Mutating an antibody against an ArnR1-like winged helix-turn-helix protein

Target, an ArnR1-like winged helix-turn-helix domain-containing protein from Nitrosopumilaceae: MDSNSFDSVDYLILASITQGVTKYTSIFKNCKKTNAAKFRDHVNKLEDVNLITIDKSDNWFTRNTNPSIILKDEGKRFVKEHSTKINQEWELFKVKNG

Starting antibody Fv (each chain numbered sequentially, with H: for heavy, L: for light and no prefix for target residues): VH: QVQLQESGAEVMKPGASVKISCKATGYPFTNGSVEWVKQRPGHGLEWIGEIEFLFNESYYNEKFKGKATFTADTSSNTAYMQLSSLTSEDSAVYYCARKPGRRKYWGQGTTLTVSS VL: DIELTQSPATLSVTPGDSVSLSCRASQSVLINLHWYQQKSHESPRLLIKYASIRDSGIPSRFSGSGSGTDFTLSINSVETEDFGMYFCQQTKGEPYTFGGGTKLEIK

Modelled complex:
């Protein structure tokens, strides 16, 4: 799995989590370039490729509409390996959104 | 077990409106979205758009803006698509489906025939 | 709109043959490319998501590969139940679009 599999929204989700923004709706608010349906698709993608998971104590699809999103071990390795791109997306977010 | 059940086939006159339903059992809609797809022989599959339930937002393919309108009743786990100002070009099979990236489920399809 | 071109339009094969189906996108869709099977008089069924990940319950004879613009669905040792239509779909850019399909038919 390489950096050519992901776009700026994917990276901003991962960057948000590394900065301690872990609630679904809070991460979505950071992602101004997408809509609610596309954002869900990004989260599902990142989960399917094993970079993130939904916190199991927050039953995301049945009980909790705002679950915590957690980096898996593979996600932690990915963020370290792609730290330049992750940091770039976070800095762009901060400049654009104050 | 998750199933998506669509309403039955419809025969309609030009100029009328129709409302197709998509009921989920075994998995509440409030945790996702439903997309709508049109299929005609010779025209393949066309994405109409989707309704996302967490934020209650709908997104339309520009081609279908003004034609299709999505609503939902989350208490009954039912999504709806209304098609307005029907023409013969609206004759098709219409599917509801859940998005790729989670378990993918499709309704059985609703055949719409628009004839004078 | 991102166009998806599937080839060939029709594959005629004998059960036990192995086949590859092509899907090409008019611009990069990253890995946001999914494969569906549709048998006669049935709704589509998701086979492969995100280019290479089999959906739950899909037999291992189905596999997907590719990224960017060129994608392949492979079926090793076709079974009689595999005959039908195969569609690719991209979800990188709205509107989401489908390929025109490849018909897999018995020779």
């Amino acid at each position: 799995m390489d950096s050519n599999s992901f776009d700026s929204v994917d990276y901003l989700i991962l960057a948000s989590i590394t900065q301690g923004v872990t609630k679904y709706t809070s991460i979505f608010k950071n992602c101004k370039k997408t809509n609610a349906a596309k954002f869900r698709d990004h989260v599902n993608k990142l989960e399917d490729v094993n970079l993130i998971t939904i916190d199991k104590s927050d039953n995301w699809f049945t009980r909790n509409t705002n679950p915590s999103i957690i980096l898996k071990d593979e996600g932690k390795r990915f963020v370290k390996e792609h730290s330049t791109k992750i940091n770039q997306e976070w800095e762009l977010f901060k400049v654009k959104n104050g | 077990q998750v199933q998506l059940q669509e309403s039955g086939a419809e025969v309609m006159k030009p100029g009328a409106s129709v409302k197709i339903s998509c009921k989920a059992t075994g998995y509440p809609f409030t945790n996702g979205s439903v997309e709508w797809v049109k299929q005609r022989p010779g025209h393949g599959l066309e994405w109409i758009g989707e309704i996302e339930f967490l934020f209650n937002e709908s997104y339309y393919n520009e081609k279908f803006k003004g034609k299709a309108t999505f609503t939902a009743d989350t208490s009954s786990n039912t999504a709806y698509m209304q098609l307005s100002s029907l023409t013969s070009e609206d004759s098709a099979v219409y599917y509801c489906a859940r998005k790729p990236g989670r378990r993918k489920y499709w309704g059985q399809g609703t055949t719409l025939t628009v004839s004078s | 709109d991102i166009e998806l071109t599937q080839s060939p339009a029709t594959l005629s094969v004998t059960p036990g043959d192995s086949v590859s189906l092509s899907c090409r996108a008019s611009q990069s869709v990253l890995i946001n490319l999914h494969w569906y099977q549709q048998k006669s008089h049935e709704s589509p069924r998701l086979l492969i998501k995100y280019a290479s990940i089999r959906d739950s319950g899909i037999p291992s004879r189905f596999s997907g590969s590719g990224s960017g613009t060129d994608f392949t669905l492979s079926i090793n040792s076709v079974e009689t139940e595999d005959f039908g239509m195969y569609f690719c779909q991209q979800t990188k850019g709205e509107p989401y679009t489908f390929g025109g399909g490849t018909k897999l038919e018995i020779k």

Every effect on binding described here comes from computed structures and their computed assessment, not from measurement.

1. Problem: H:Ser33, in CDR-H1, has no steady contact with the target. What does mutating serine 33 to asparagine do? Solution: Predicted binding is about the same, so the starting design remains the current lead. The asparagine only grazes Arg40, and H:Asn31 gains a hydrogen bond to the Asn64 backbone, apparently too little to matter.

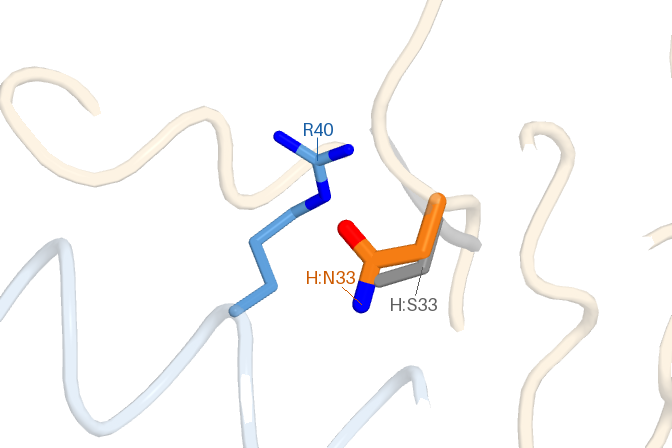
H:serine 33 to asparagine near Arg40, with the old side chain gray, the new one orange and target residues blue. The close-ups each come from a single predicted structure, whose polar contacts are dashed; the description keeps to bonds found in a majority of the models.

2. Problem: H:Glu52, in CDR-H2, rests against Ala36 and Ala37 and forms a salt bridge with Arg40. How does glutamate 52 to lysine fare? Solution: The design is predicted to bind far more weakly and is dropped. It cannot be placed reliably on the target, but a likely cause is repulsion between the lysine and Arg40.

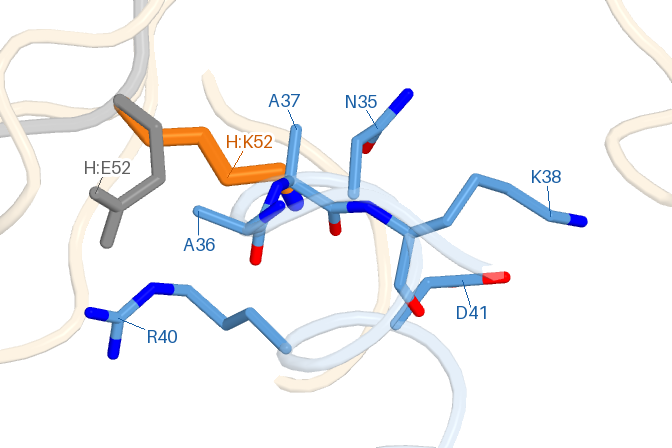
H:glutamate 52 to lysine, overlaid on the current lead's pose near Ala36, Ala37 and Arg40.

3. Problem: L:Tyr96, in CDR-L3, just brushes Lys38. What follows from tyrosine 96 to arginine? Solution: This design comes out ahead in the prediction and becomes the current lead. L:Arg96 forms a salt bridge with Asp41, so the gain probably comes from trading a marginal contact for a charge pair.

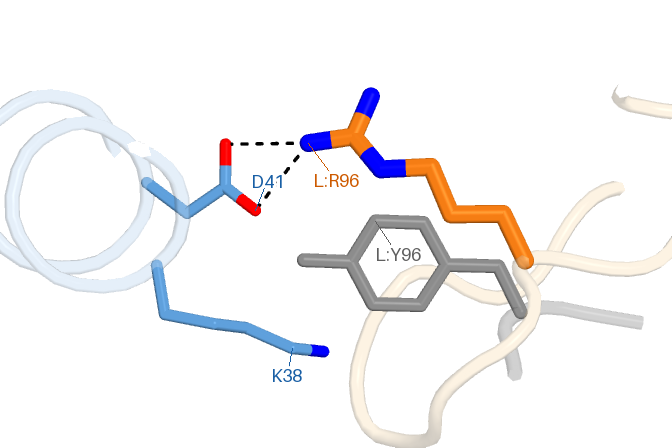
L:tyrosine 96 to arginine, with Lys38 and Asp41.

4. Problem: L:Lys92, in CDR-L3, makes a salt bridge with Asp7, and its backbone hydrogen-bonds to Lys38. What is the effect of lysine 92 to tryptophan? Solution: The predicted effect is neutral, and lysine stays. Tryptophan makes only glancing contact with Asp7, which suggests that the salt bridge is dispensable.

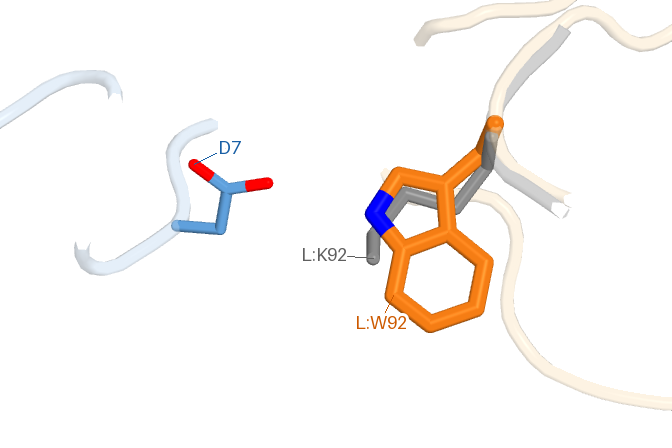
L:lysine 92 to tryptophan, with Asp7.

5. Problem: At the same position, with its links to Asp7 and Lys38, what does L:lysine 92 to tyrosine do? Solution: The design is level with the current lead in the prediction and is not kept. Tyrosine lies against Asp7 and preserves the backbone bond to Lys38. Positive charge again seems optional here.

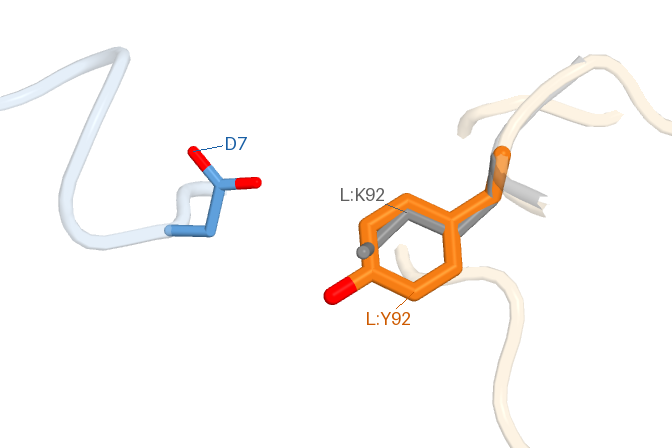
L:lysine 92 to tyrosine, with Asp7.

6. Problem: H:Gly26, in CDR-H1, makes no lasting target contact. How does glycine 26 to phenylalanine turn out? Solution: Predicted binding hardly changes, and glycine stays. The ring finds no steady partner either, which may explain this. H:Arg102 loses its packing against Glu47 and L:Lys92 its backbone bond to Lys38, at no evident cost.

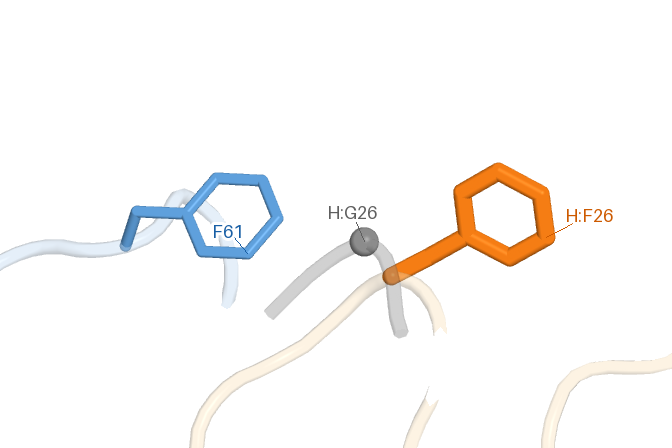
H:glycine 26 to phenylalanine, with Phe61.

7. Problem: H:Lys99, in CDR-H3, forms a salt bridge with Asp48. What comes of lysine 99 to arginine? Solution: The design is predicted to bind more tightly and becomes the current lead, carrying L:Arg96 as well. H:Arg99 retains the salt bridge and also lies against Asn44. Its longer reach and broad, flat tip probably add contact with this helix while preserving the charge.

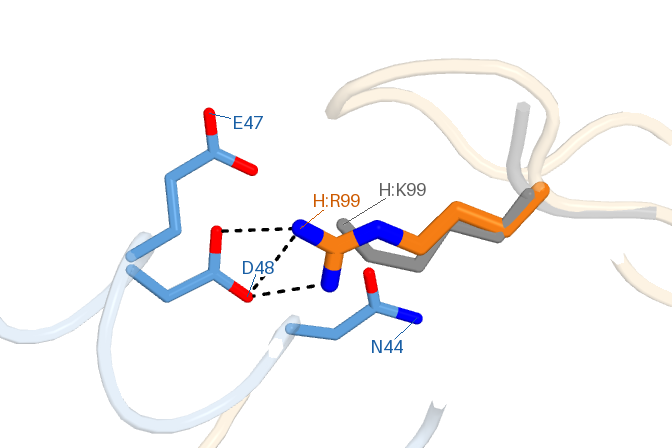
H:lysine 99 to arginine, with Asn44, Glu47 and Asp48.

8. Problem: L:Tyr50, in CDR-L2, hydrogen-bonds to the Asp41 backbone and sits against Lys45 and Asp48. What does tyrosine 50 to lysine do? Solution: The predicted effect is strongly negative, so tyrosine stays. No dependable bound arrangement emerges. Plausibly, lysine cannot replace the ring's packing and hydrogen bond, and its charge is unwelcome beside Lys45.

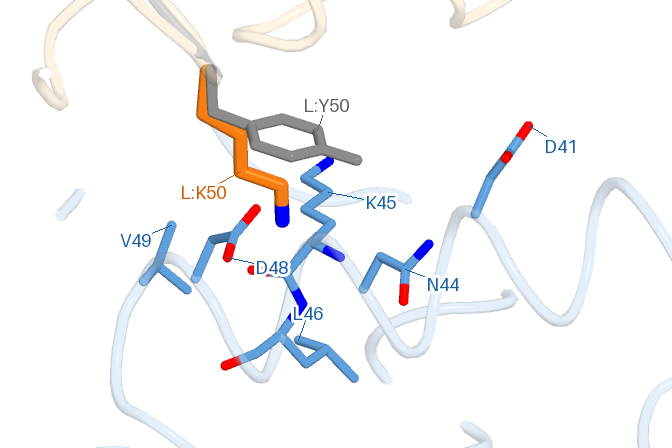
L:tyrosine 50 to lysine, overlaid on the current lead's pose near Asp41, Lys45 and Asp48.

9. Problem: H:Leu54, in CDR-H2, touches Tyr24. How does leucine 54 to valine compare? Solution: The prediction is about even, and the current lead stands. Valine touches Thr65 instead, while H:Pro100 picks up contact with Phe61. The new contacts seem to offset the lost one.

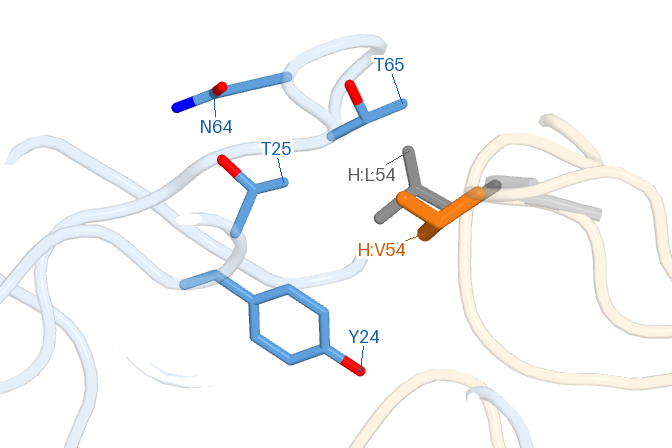
H:leucine 54 to valine, with Tyr24, Thr25, Asn64 and Thr65.

10. Problem: H:Gly32, in CDR-H1, is in faint contact with Arg40. What happens with glycine 32 to tyrosine? Solution: The design comes out behind in the prediction and is set aside. Tyrosine has no stable target contact, and the contacts do not explain the loss. The loop may need glycine's small size or flexibility.

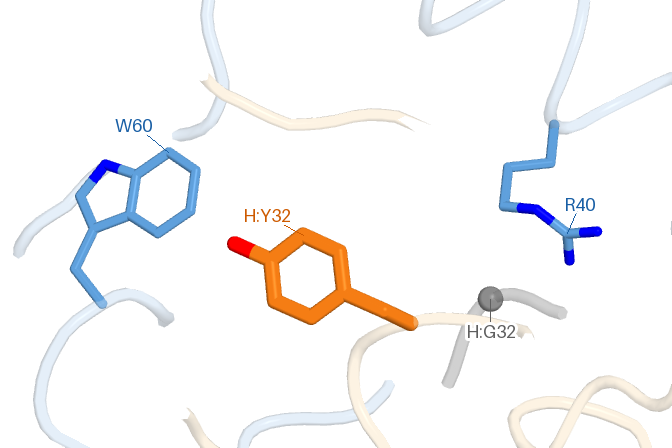
H:glycine 32 to tyrosine, with Arg40 and Trp60.

11. Problem: H:Pro100, in CDR-H3, hydrogen-bonds through its backbone to Arg40. What does proline 100 to leucine bring? Solution: Predicted binding is essentially unchanged, and proline stays. Leucine gives up that bond and leans on Trp60. H:Arg99 gains a hydrogen bond to Asn44 and a salt bridge with Glu47, while L:Tyr50 loses its bond to the Asp41 backbone. These shifts appear to cancel.

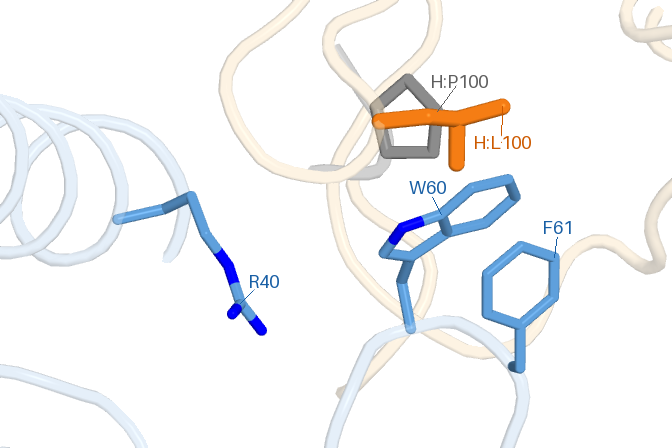
H:proline 100 to leucine, with Arg40, Trp60 and Phe61.

12. Problem: L:Asn32, in CDR-L1, both touches and hydrogen-bonds to Lys45. How does asparagine 32 to alanine fare? Solution: The design is predicted to bind much more weakly and is discarded. Alanine makes no steady contact, and L:Lys92 loses its packing against Asp7, although H:Glu52 regains a salt bridge with Arg40 that the current lead lacks. Removing a polar partner of Lys45 is the likely cost.

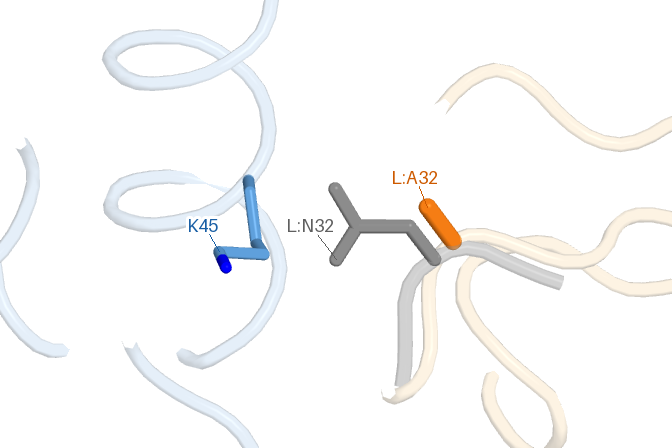
L:asparagine 32 to alanine, with Lys45.

13. Problem: Starting again from the asparagine bonded to Lys45, what does L:asparagine 32 to lysine do? Solution: The design falls far behind in the prediction, and asparagine stays. The modelled complex is too uncertain to read contacts from. Like alanine, a lysine side chain cannot accept a hydrogen bond from Lys45, and it probably adds repulsion.

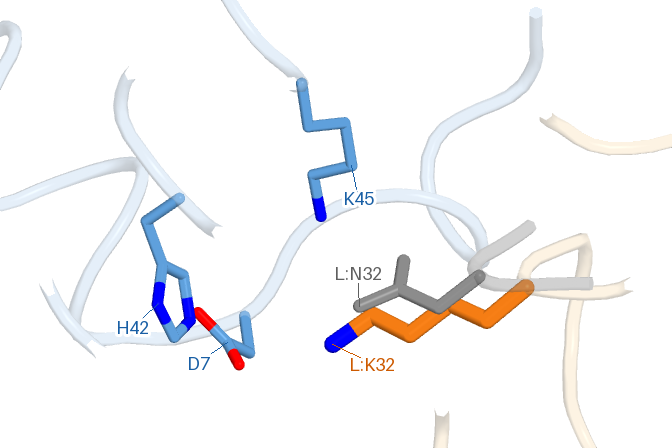
L:asparagine 32 to lysine, overlaid on the current lead's pose near Asp7, His42 and Lys45.

14. Problem: L:Ile31, in CDR-L1, nestles against Ser5 and Lys45. What results from isoleucine 31 to glycine? Solution: The predicted effect is large and negative, so the current lead stands. Glycine scarcely reaches Ser5, L:Leu30 loses Phe6 and Asp7, and L:Asn32 loses its hydrogen bond to Lys45. A new contact between L:Tyr50 and Met1 does not compensate. Isoleucine probably braces the loop as well as touching the target.

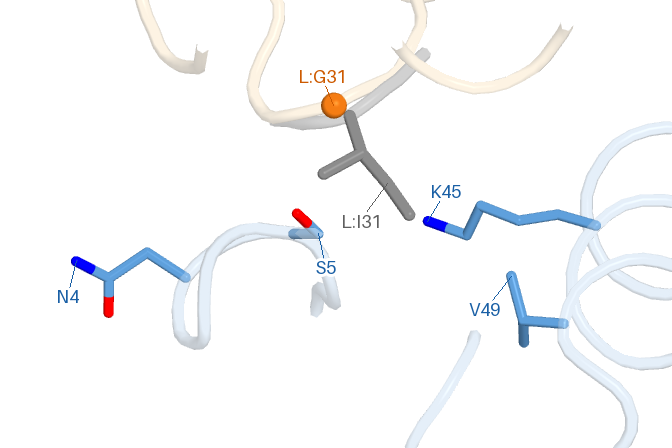
L:isoleucine 31 to glycine, with Asn4, Ser5, Lys45 and Val49.

15. Problem: H:Glu50, in CDR-H2, rests on Ala37. What does glutamate 50 to threonine do? Solution: The predicted effect is neutral, and glutamate stays. Threonine still meets Ala37, suggesting that the charge is unnecessary. Gains elsewhere in CDR-H2, including the H:Glu52 salt bridge with Arg40, may balance lost backbone bonds from L:Thr91 and L:Lys92 to Lys38.

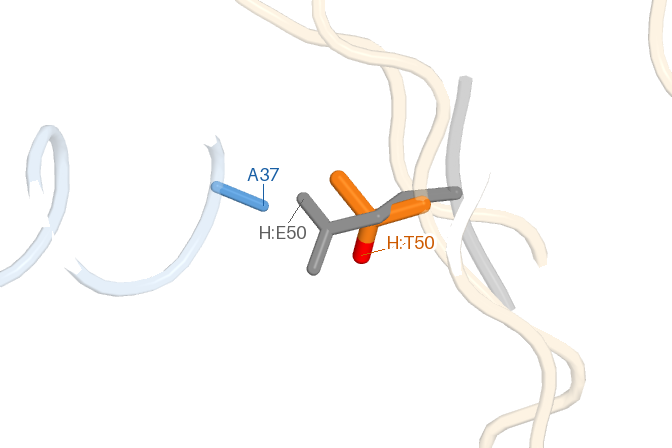
H:glutamate 50 to threonine, with Ala37.

16. Problem: L:Lys49, a framework residue, lies against Asp48 and forms a salt bridge with it. How does lysine 49 to tyrosine compare? Solution: The design is predicted to bind far more weakly and is not kept. Tyrosine still touches Asp48 but cannot pair with its charge, probably the main loss. H:Glu50 also ends up near the like-charged Asp41, H:Arg102 loses its packing against Glu47, and L:Tyr50 loses its bond to the Asp41 backbone.

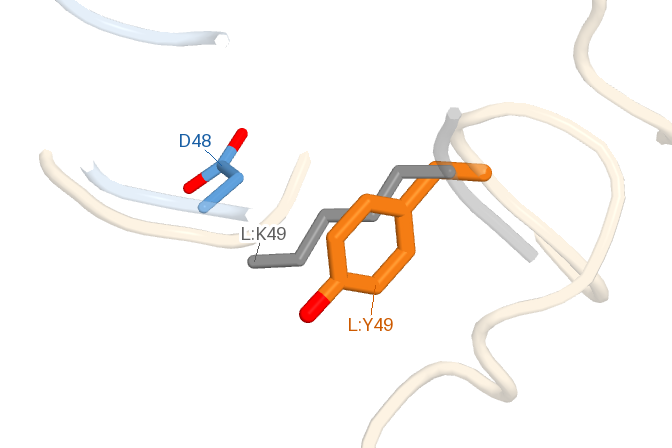
L:lysine 49 to tyrosine, with Asp48.

17. Problem: H:Pro100 holds its backbone bond to Arg40 in the current lead. What follows from proline 100 to valine? Solution: Predicted binding is about the same, and proline stays. Valine has no steady target contact, though H:Asn31 now packs against Arg40. As with leucine, H:Arg99 gains bonds to Asn44 and Glu47 while L:Tyr50 loses its bond to Asp41, apparently an even trade.

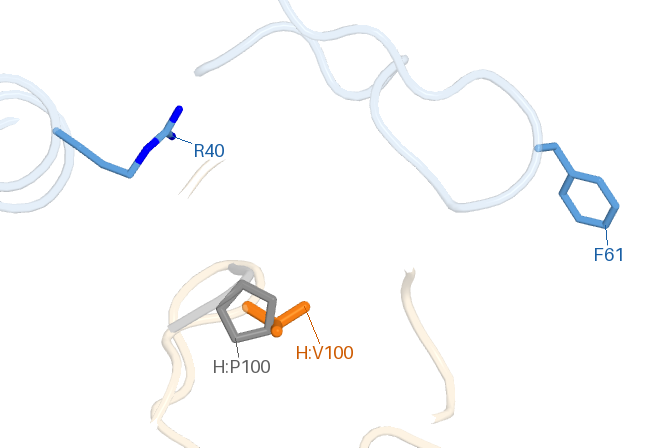
H:proline 100 to valine, with Arg40 and Phe61.

The best design overall is design 7, which combines L:tyrosine 96 to arginine with H:lysine 99 to arginine. It is predicted to bind far more tightly than the starting antibody, and its interface is modelled with confidence.

Final sequence: VH: QVQLQESGAEVMKPGASVKISCKATGYPFTNGSVEWVKQRPGHGLEWIGEIEFLFNESYYNEKFKGKATFTADTSSNTAYMQLSSLTSEDSAVYYCARRPGRRKYWGQGTTLTVSS VL: DIELTQSPATLSVTPGDSVSLSCRASQSVLINLHWYQQKSHESPRLLIKYASIRDSGIPSRFSGSGSGTDFTLSINSVETEDFGMYFCQQTKGEPRTFGGGTKLEIK

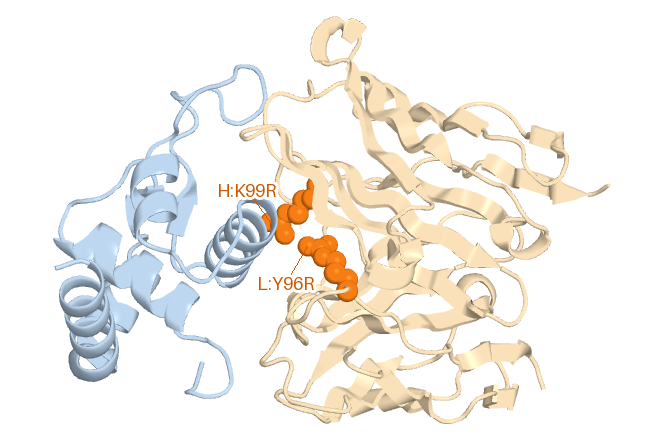
The whole final complex, with the target pale blue, the antibody pale orange and side chains that differ from the start as orange spheres.

Against this target, the predictions favor matching the charges along the helix from Ala36 to Val49. Its acidic residues suit positive partners: L:Arg96 for Asp41, and H:Arg99 and L:Lys49 for Asp48, with arginine preferred to lysine at H:99. H:Arg102 pairs with Glu47 in the model, though no mutation tests it. Around Lys45, the predictions favor a hydrogen-bond acceptor at L:Asn32, a branched hydrophobic side chain at L:Ile31 and an aromatic ring with a hydroxyl at L:Tyr50. Near Arg40, they favor keeping H:Glu52 and the small H:Gly32.

The predictions argue against lysine near Arg40 or Lys45 (at H:52, L:32 or L:50), trimming away the side chains at L:31 or L:32, losing the charge at L:49 and placing a bulky ring at H:32. Positions H:26, H:33, H:50, H:54, H:100 and L:92 tolerate the mutations tried without predicted gain. Salt bridges also seem unequal in value: lysine to tyrosine is predicted to be very costly at L:49, facing Asp48 on the helix, but neutral at L:92, facing Asp7 in a loop.